Mutational analysis of an antibody Fv designed against anti-sigma F factor

The target is bacterial anti-sigma F factor: MNQVEIRFSALLSNEAFARTAIAAFCAQLNPSMEELVEIKTLVSEAVSNAIIHGYKMDGSRDVYVNANITNKMVEIVVQDYGVGIEDIELAMQPNFSSLKNKEHSGMGFTIMQTLADDLQIRSVYGLGTKVIIKKKLMPVELEEVM

The starting Fv, with each chain numbered sequentially, is: VH: QVQLQESGPGLVKPSETLSLTCTVSGFSVSSYHQHWVRQAPGKGLEWLGVITLLGGTAYNTPFTSRLTISVDTSKNQFSLKLSSVTAADTAVYYCARSEDMFYDHWGQGTLVTVSS VL: EIVLTQSPDFQSVTPKEKVTITCRASQSVFPMLHWYQQKPDQSPKLLIKHASTLESGIPSRFSGSGSGTDFTLTINSLEAEDAATYYCQQSDVDPWTFGQGTKLEIK

Predicted starting complex, target first:
Amino acid sequence: MNQVEIRFSALLSNEAFARTAIAAFCAQLNPSMEELVEIKTLVSEAVSNAIIHGYKMDGSRDVYVNANITNKMVEIVVQDYGVGIEDIELAMQPNFSSLKNKEHSGMGFTIMQTLADDLQIRSVYGLGTKVIIKKKLMPVELEEVM
Amino acid sequence: QVQLQESGPGLVKPSETLSLTCTVSGFSVSSYHQHWVRQAPGKGLEWLGVITLLGGTAYNTPFTSRLTISVDTSKNQFSLKLSSVTAADTAVYYCARSEDMFYDHWGQGTLVTVSS
Amino acid sequence: EIVLTQSPDFQSVTPKEKVTITCRASQSVFPMLHWYQQKPDQSPKLLIKHASTLESGIPSRFSGSGSGTDFTLTINSLEAEDAATYYCQQSDVDPWTFGQGTKLEIK
């Protein structure tokens, strides 16, 4: 099993760092460019939720990201210890928005459900949120026929 | 100085409700998460539940139907009510606080015996 | 529910020796694995938070390591005052759970 753990301040500038770092980690499996873009999108949405909705942009707080590779499955976990989600079922509805200072495209859960093979959200209001993403990557063996 | 102190009856009859209060000082009860943890005689620690600084609650699975944790900000207290107790609920009960999901301060504990 | 399994259940150790206690979680709990010390008739006391961070005021002979499912508490150069029961605790997934405890005795 191959694993990486990163911790960083809840600043929007670190979203780019996080998605780049995790995508580089996943690149070891030689995924397609489409799969890498999907991973970046998944990480970006989960981390943006932690920073904006979880911590309300409090840069003194930390976001934790773990990624591990077992066989061809990548599991990515994004954890915050912010305000959490009061009603998970409501937050999972396609048109939900929980924060007004972020653009509509940062909403997140619908796109994450579309791109992930499995998505789990665990949260207690006041204790934070854990987003667990599983995605199967298929090595691109025939692309080199090129 | 941060302190937590449990209080309540040391003896409760089976089928009745165990009621405990934790009085805190040196901090506001609404500024931290407040937990109850118990330890049966000769046994390990068992988390019962939490009331968060935002008022959210979470209870350990065996207790979801019997346990209520509440806070009284005006008295700087939080409390536990455990209904329908049996001898299996005999334990030392601790209150504890957390900010970062670990318990940094604990009360002294109070023994509650459930006996007819 | 996440089960934490400590090993060993009991250990008799000589002062000045290194002691290693393990905690295995039934699924990943990174980073929320913490260690507590409980002396007889006392409340638990936090030793290690977030797997490896030493709590302020705890002697440097205590250290923690691990990630994912496998965690270790190490006492380097055991002292007589370290005789106690040690618990790991996870707060990654509710319900928050404790390991069954490891009792250390001096001998």
């Amino acid at each position: 099993m191959n694993q990486v753990e990163i911790r960083f301040s809840a600043l929007l500038s670190n979203e780019a760092f996080a998605r780049t770092a995790i995508a580089a980690f996943c690149a070891q499996l030689n995924p397609s460019m489409e799969e890498l873009v999907e991973i970046k999108t998944l990480v970006s949405e989960a981390v943006s939720n932690a920073i904006i909705h979880g911590y309300k942009m409090d840069g003194s707080r930390d976001v934790y990201v773990n990624a591990n590779i077992t066989n061809k499955m990548v599991e990515i976990v994004v954890q915050d210890y912010g305000v959490g989600i009061e009603d998970i079922e409501l937050a999972m509805q396609p048109n939900f928005s929980s924060l007004k200072n972020k653009e509509h495209s940062g909403m997140g859960f619908t796109i994450m459900q579309t791109l992930a093979d499995d998505l789990q959200i665990r949260s207690v209001y006041g204790l934070g949120t854990k987003v667990i993403i599983k995605k199967k990557l298929m090595p691109v063996e025939l692309e080199e026929v090129m | 100085q941060v302190q937590l102190q449990e209080s309540g009856p040391g003896l409760v009859k089976p089928s009745e409700t165990l009621s405990l209060t934790c009085t805190v000082s040196g901090f506001s009860v609404s500024s931290y998460h407040q937990h109850w943890v118990r330890q049966a005689p000769g046994k390990g620690l068992e988390w019962l539940g939490v009331i968060t600084l935002l008022g959210g609650t979470a209870y350990n699975t065996p207790f979801t139907s019997r346990l209520t944790i509440s806070v009284d900000t005006s008295k700087n207290q939080f409390s536990l009510k455990l209904s329908s107790v049996t001898a299996a609920d005999t334990a030392v009960y601790y209150c504890a606080r957390s900010e970062d999901m670990f318990y940094d301060h604990w009360g002294q504990g109070t023994l509650v015996t459930v006996s007819s | 529910e996440i089960v934490l399994t400590q090993s060993p259940d009991f250990q008799s150790v000589t002062p000045k020796e290194k002691v290693t206690i393990t905690c295995r979680a039934s699924q990943s709990v990174f980073p929320m694995l913490h260690w507590y010390q409980q002396k007889p008739d006392q409340s638990p006391k936090l030793l290690i938070k977030h797997a490896s961070t030493l709590e302020s005021g705890i002697p440097s002979r205590f250290s923690g390591s691990g990630s994912g499912t496998d965690f270790t508490l190490t006492i380097n150069s055991l002292e007589a005052e370290d005789a106690a029961t040690y618990y790991c605790q996870q707060s990654d997934v509710d319900p928050w759970t404790f390991g069954q405890g490891t009792k250390l005795e001096i001998k």

All structures and changes in binding reported here are computed predictions, not measurements.

The first mutation, VH Leu54Lys, is predicted to make the Fv bind worse than the starting design. Leu54, in CDR-H2, rests against target Val83, Tyr125 and Gly126, whereas the lysine variant has no reliable bound structure. A charged side chain probably suits this largely nonpolar patch poorly. The starting design remains the current lead.

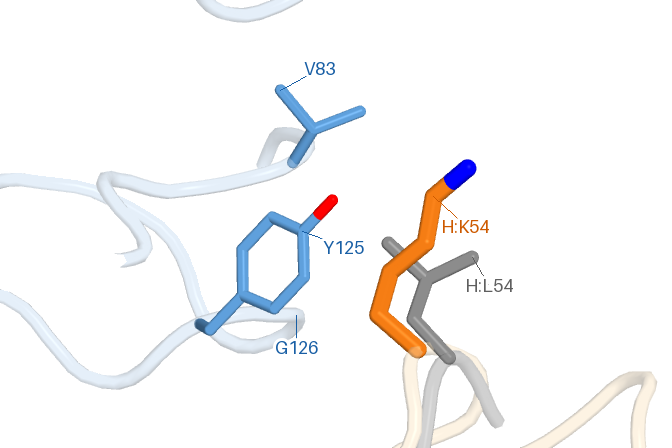
VH Leu54Lys beside target Val83, Tyr125 and Gly126, with the old side chain in gray, the new one in orange and target residues in blue. Here and below, any dashes link polar atoms that lie close in one sampled model; some don't hold up in repeat predictions, and the text doesn't count them.

After VH His33Ile and VL Asp92Gln, the Fv is expected to hold the target far more loosely than the current lead does. His33, in CDR-H1, lies against target Gly126 and Leu127 and hydrogen-bonds to the Gly126 backbone, while Asp92, in CDR-L3, forms a salt bridge with target Lys130. The variant cannot be placed with confidence. Isoleucine lacks a hydrogen-bonding side chain and glutamine lacks the charge, so either or both may be responsible.

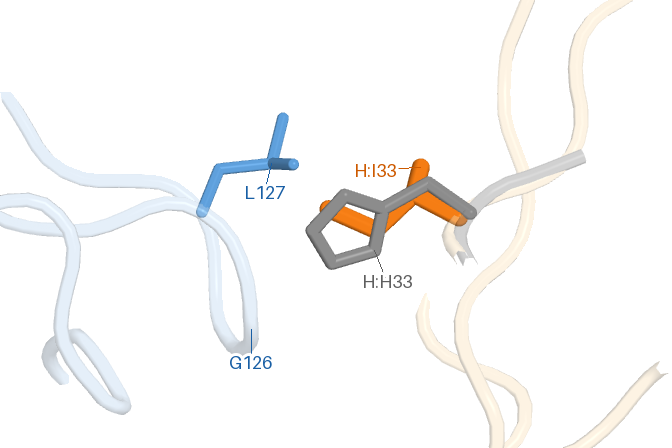
VH His33Ile near target Gly126 and Leu127, with the variant overlaid on the earlier design's pose.

The VH Gly56Ile variant looks like a large step backward in predicted binding. Gly56, in CDR-H2, only grazes target Tyr125, and no dependable pose emerges with isoleucine. The loop may need the small size or backbone freedom of glycine.

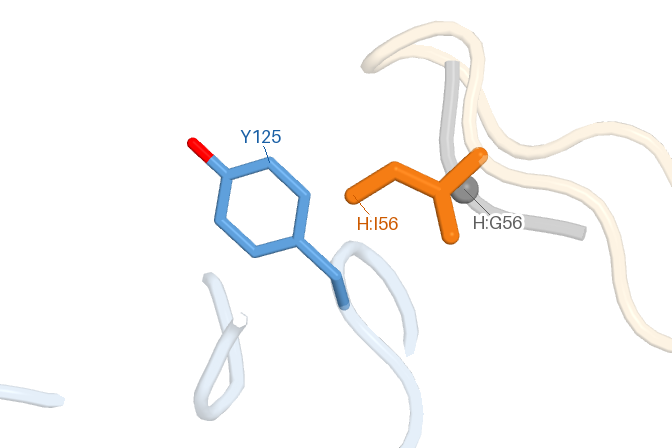
VH Gly56Ile near target Tyr125, with the variant overlaid on the earlier design's pose.

The Fv bearing VH Thr52Lys falls far short of the current lead in the predictions. Thr52, in CDR-H2, hydrogen-bonds to the backbone of target Tyr125 and sits against Gly126 and Leu127. With lysine the binding mode is uncertain, plausibly because a long, charged side chain cannot reproduce this close fit.

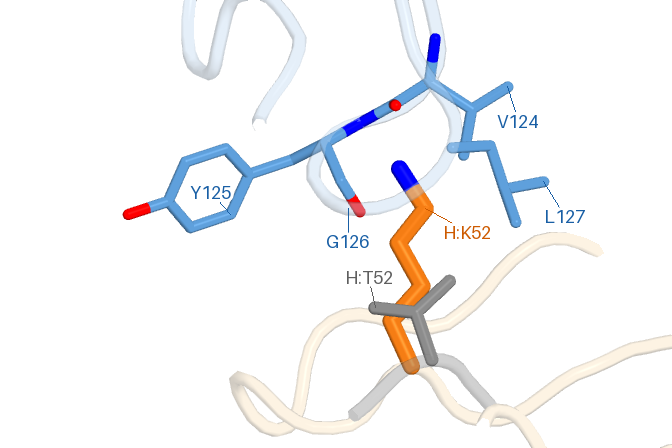
VH Thr52Lys overlaid on the earlier design's pose, with target Val124, Tyr125, Gly126 and Leu127.

Together, VH His33Asn and VH Met101Gln are predicted to make the Fv bind better, and this variant becomes the current lead. Asn33 gives up the histidine's hydrogen bond and only brushes target Gly126 and Leu127. In CDR-H3, Gln101 keeps the methionine's packing against target Tyr81 but not against Leu127. These reduced contacts do not explain the gain, and neither mutation can be credited alone.

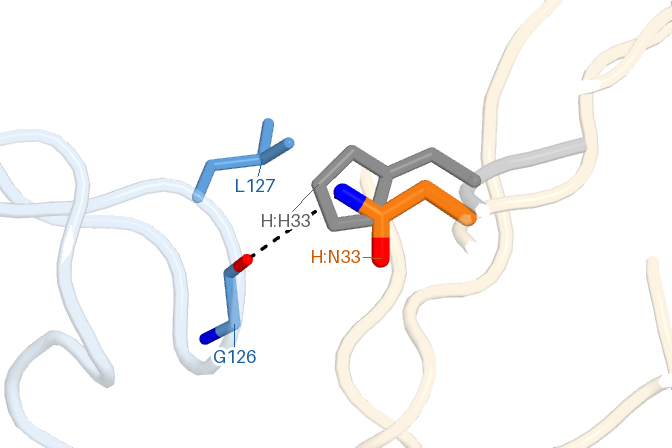
VH His33Asn beside target Gly126 and Leu127.

With VH Thr52Asn and VL Pro31Tyr, the modelled grip on the target is far looser than that of the current lead. The mutations replace both the threonine bonded to the target Tyr125 backbone and the CDR-L1 proline resting on target Tyr64. No trustworthy complex results, and their effects cannot be separated.

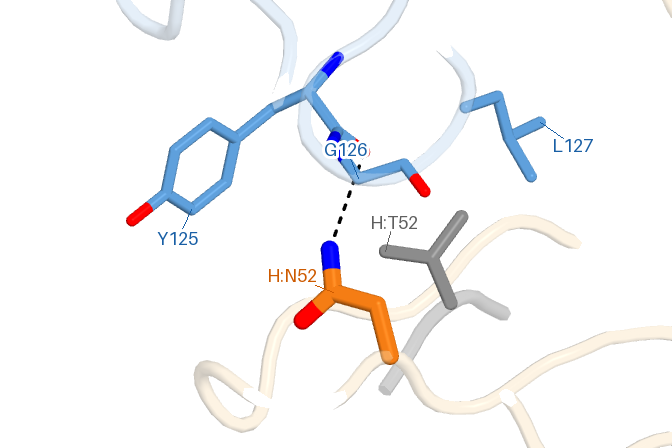
VH Thr52Asn beside target Tyr125, Gly126 and Leu127.

The VH Thr52Ala variant appears to be a major setback for computed binding. Alanine removes the hydroxyl available to the target Tyr125 backbone and part of the surface that meets Gly126 and Leu127, and its pose is unresolved. Since a small residue fails as lysine does, excess bulk alone is unlikely to explain the sensitivity of this position.

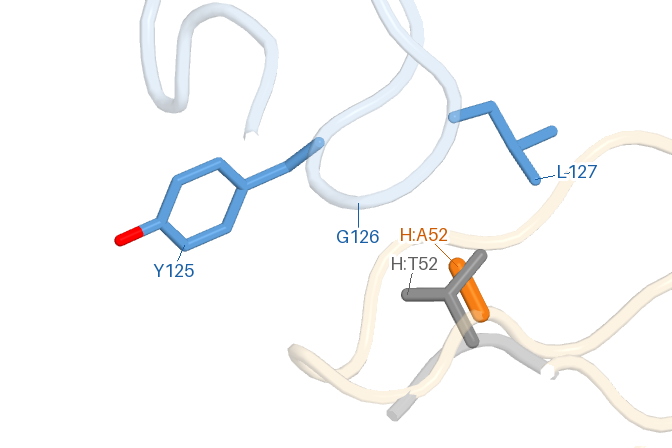
VH Thr52Ala beside target Tyr125, Gly126 and Leu127.

The Fv carrying VH Gln101Val is predicted to underperform the current lead. Both side chains pack against target Tyr81, so the contacts offer no clear explanation. A longer, flexible side chain may fit this CDR-H3 site better than short, branched valine.

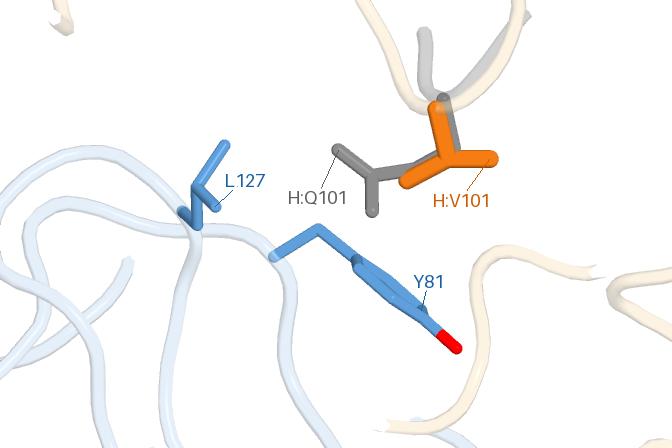
VH Gln101Val beside target Tyr81 and Leu127.

Combining VH Thr52Leu with VH Thr57Phe makes predicted binding far worse. In the current lead, Thr52 bonds to the target Tyr125 backbone, while Thr57, also in CDR-H2, makes only glancing contact with target Val124. The variant has no convincing pose. Loss of the Thr52 hydroxyl would fit the earlier results, although the phenylalanine may contribute.

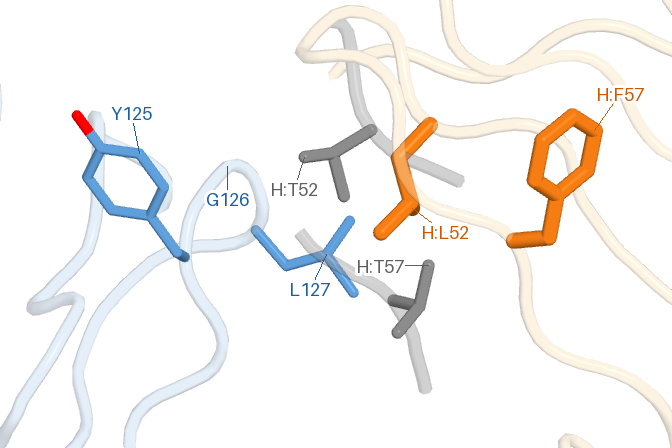
VH Thr52Leu and VH Thr57Phe with target Tyr125, Gly126 and Leu127.

After VH Asn33His and VH Gly56Ala, the Fv is expected to hold on far more weakly than the current lead. Asn33 lightly touches target Gly126 and Leu127, as Gly56 does Tyr125, and their replacements cannot be positioned reliably. Histidine is compatible with a bound pose in the starting design, so suspicion falls on the loss of glycine, but this variant does not isolate it.

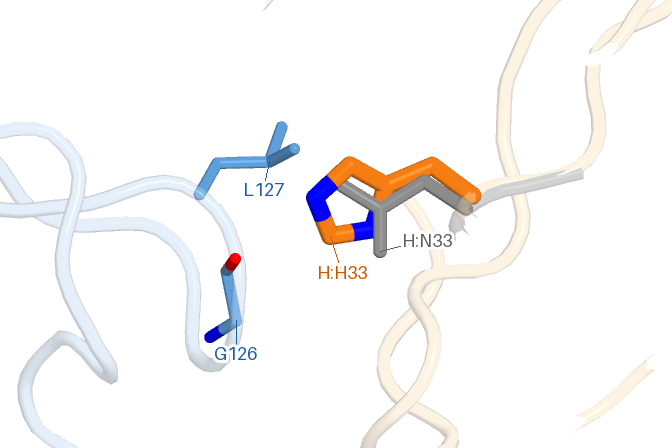
VH Asn33His beside target Gly126 and Leu127.

The VL Asp94Pro variant looks like an improvement in predicted binding and becomes the current lead. Asp94, in CDR-L3, only skims target Val124, while proline lightly touches both Val124 and Leu127. The contact change is small, so the benefit may come from stiffening the loop or removing a charge beside nonpolar side chains.

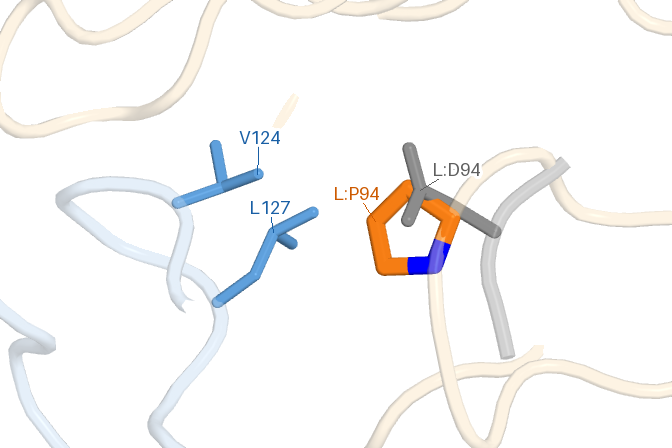
VL Asp94Pro beside target Val124 and Leu127.

The Fv bearing VL Ser91Lys trails the current lead by a wide margin in the predictions. Ser91, in CDR-L3, makes marginal contact with target Tyr81, and the lysine variant yields no credible complex. That contact hardly explains the loss, but there may be no room for a long, charged residue.

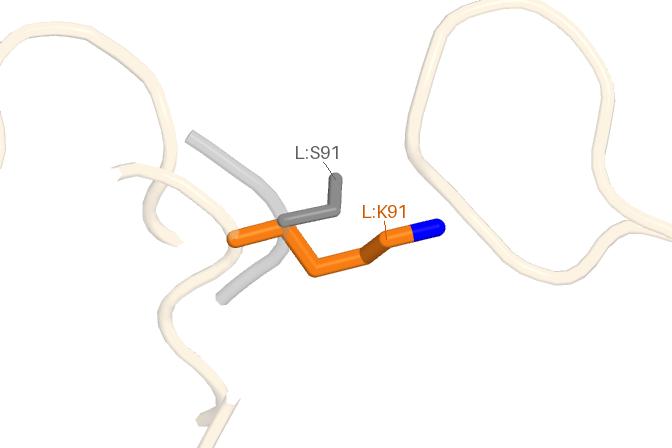
VL Ser91Lys, with no target residue close enough to be drawn.

VH Leu54Ser is predicted to make the Fv bind far worse. Serine is probably too small and polar to replace the leucine's packing against target Val83, Tyr125 and Gly126, and the pose becomes uncertain. Taken with the lysine result, this suggests a need for nonpolar bulk here.

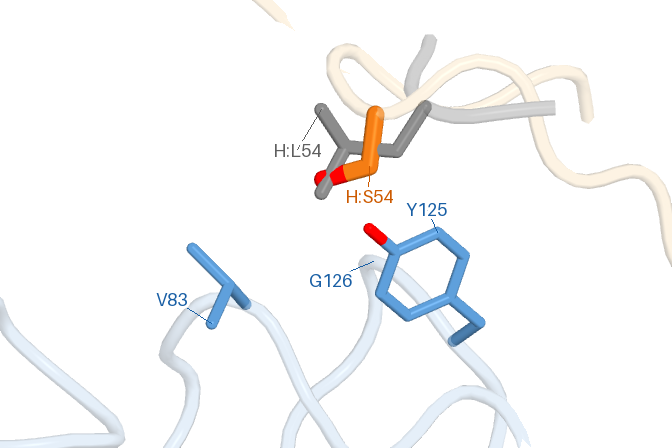
VH Leu54Ser beside target Val83, Tyr125 and Gly126.

After VH Thr57Ile and VH Gln101Met, the modelled Fv holds the target about as tightly as the current lead, which is retained. Isoleucine, like threonine, scarcely reaches target Val124. Methionine keeps the packing against target Tyr81 but loses a hydrogen bond that Gln101 makes to the Leu127 backbone in the current lead. That bond may matter little, unless the mutations offset each other.

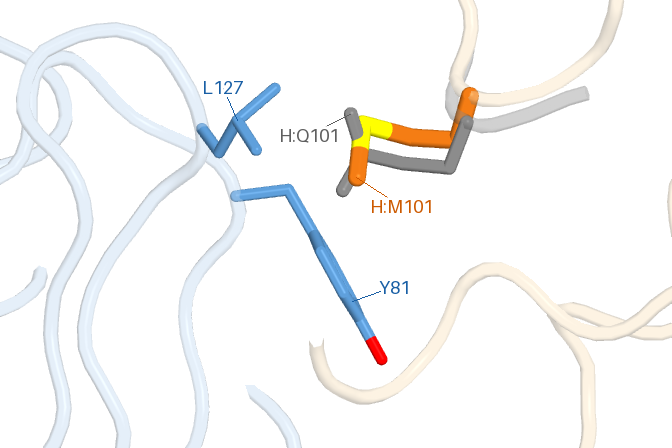
VH Gln101Met beside target Tyr81 and Leu127.

The VL Pro31Asp variant looks like a large advance in predicted binding and becomes the current lead. Proline simply packs against target Tyr64. Aspartate keeps that packing, hydrogen-bonds to Tyr64 and forms a salt bridge with target Arg7. Neighbouring VL Phe30 also gains packing against target Glu5, Tyr64 and Asn66. The carboxylate probably complements the arginine and tyrosine and helps CDR-L1 settle onto the target's strands.

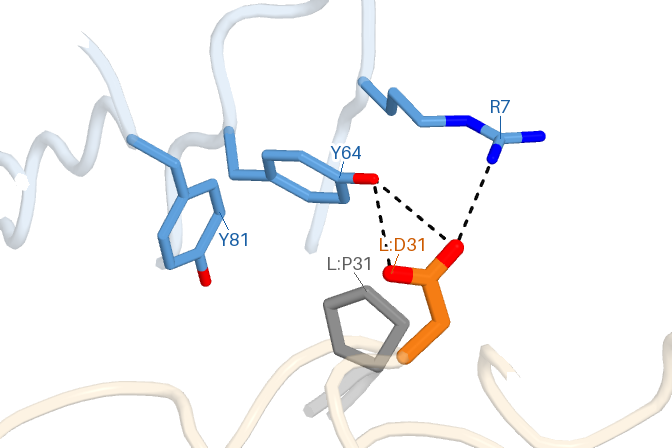
VL Pro31Asp with target Arg7, Tyr64 and Tyr81.

The Fv carrying VH Thr52Tyr is computed to perform far worse than the current lead. Threonine nestles against target Tyr125, Gly126 and Leu127 while bonding to the Tyr125 backbone, whereas the variant has no well-defined pose. Tyrosine also has a hydroxyl, but presumably carries it too far out, on too large a ring.

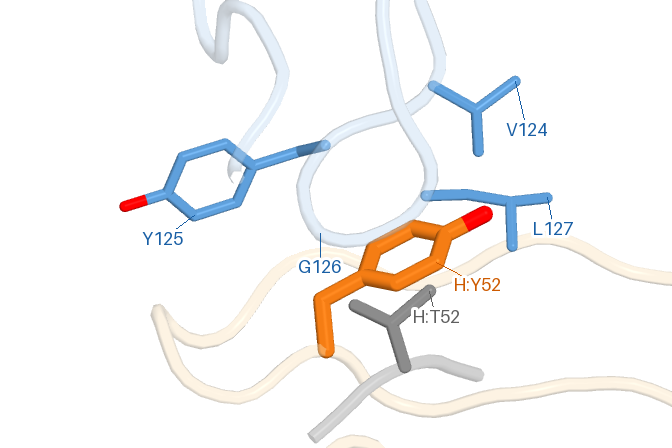
VH Thr52Tyr with target Val124, Tyr125, Gly126 and Leu127.

The best design overall carries VH His33Asn, VH Met101Gln, VL Pro31Asp and VL Asp94Pro. It is predicted to bind far better than the starting Fv, and its interface is modelled with confidence.

Its sequence is: VH: QVQLQESGPGLVKPSETLSLTCTVSGFSVSSYNQHWVRQAPGKGLEWLGVITLLGGTAYNTPFTSRLTISVDTSKNQFSLKLSSVTAADTAVYYCARSEDQFYDHWGQGTLVTVSS VL: EIVLTQSPDFQSVTPKEKVTITCRASQSVFDMLHWYQQKPDQSPKLLIKHASTLESGIPSRFSGSGSGTDFTLTINSLEAEDAATYYCQQSDVPPWTFGQGTKLEIK

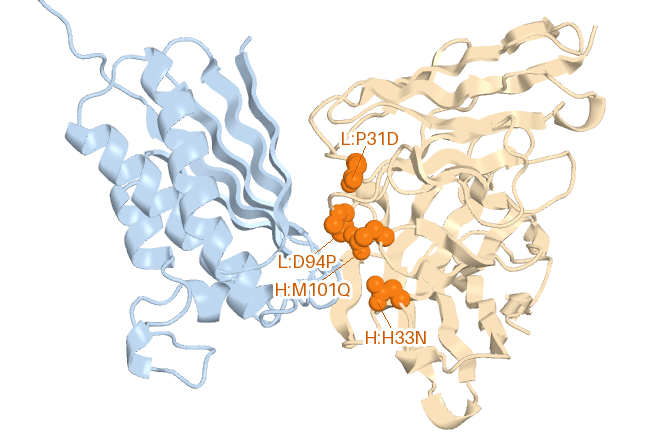
The final complex, with the target in pale blue, the Fv in pale orange and side chains that differ from the start as orange spheres.

The predictions favor a binder that fits CDR-H2 closely against the target segment from Val124 to Leu127. This calls for threonine at VH 52 to hydrogen-bond to the Tyr125 backbone, a nonpolar side chain such as leucine at VH 54, and probably glycine at VH 56, with VH Ala58 resting on target Val124. Proline is preferred to aspartate at VL 94, beside the same valine. At VH 101, a long, unbranched glutamine or methionine suits target Tyr81, while asparagine at VH 33 is supported only in combination with other mutations.

On the target's strands, the predictions favor acidic VL residues facing basic ones: Asp31 with target Arg7 and, on less direct evidence, Asp92 with target Lys130. VL Phe30 and Met32 add aromatic and nonpolar packing around target Tyr64. The changes to avoid are replacing VH Thr52, enlarging VH Gly56, placing a charged or small polar residue at VH 54, and introducing valine at VH 101 or lysine at VL 91.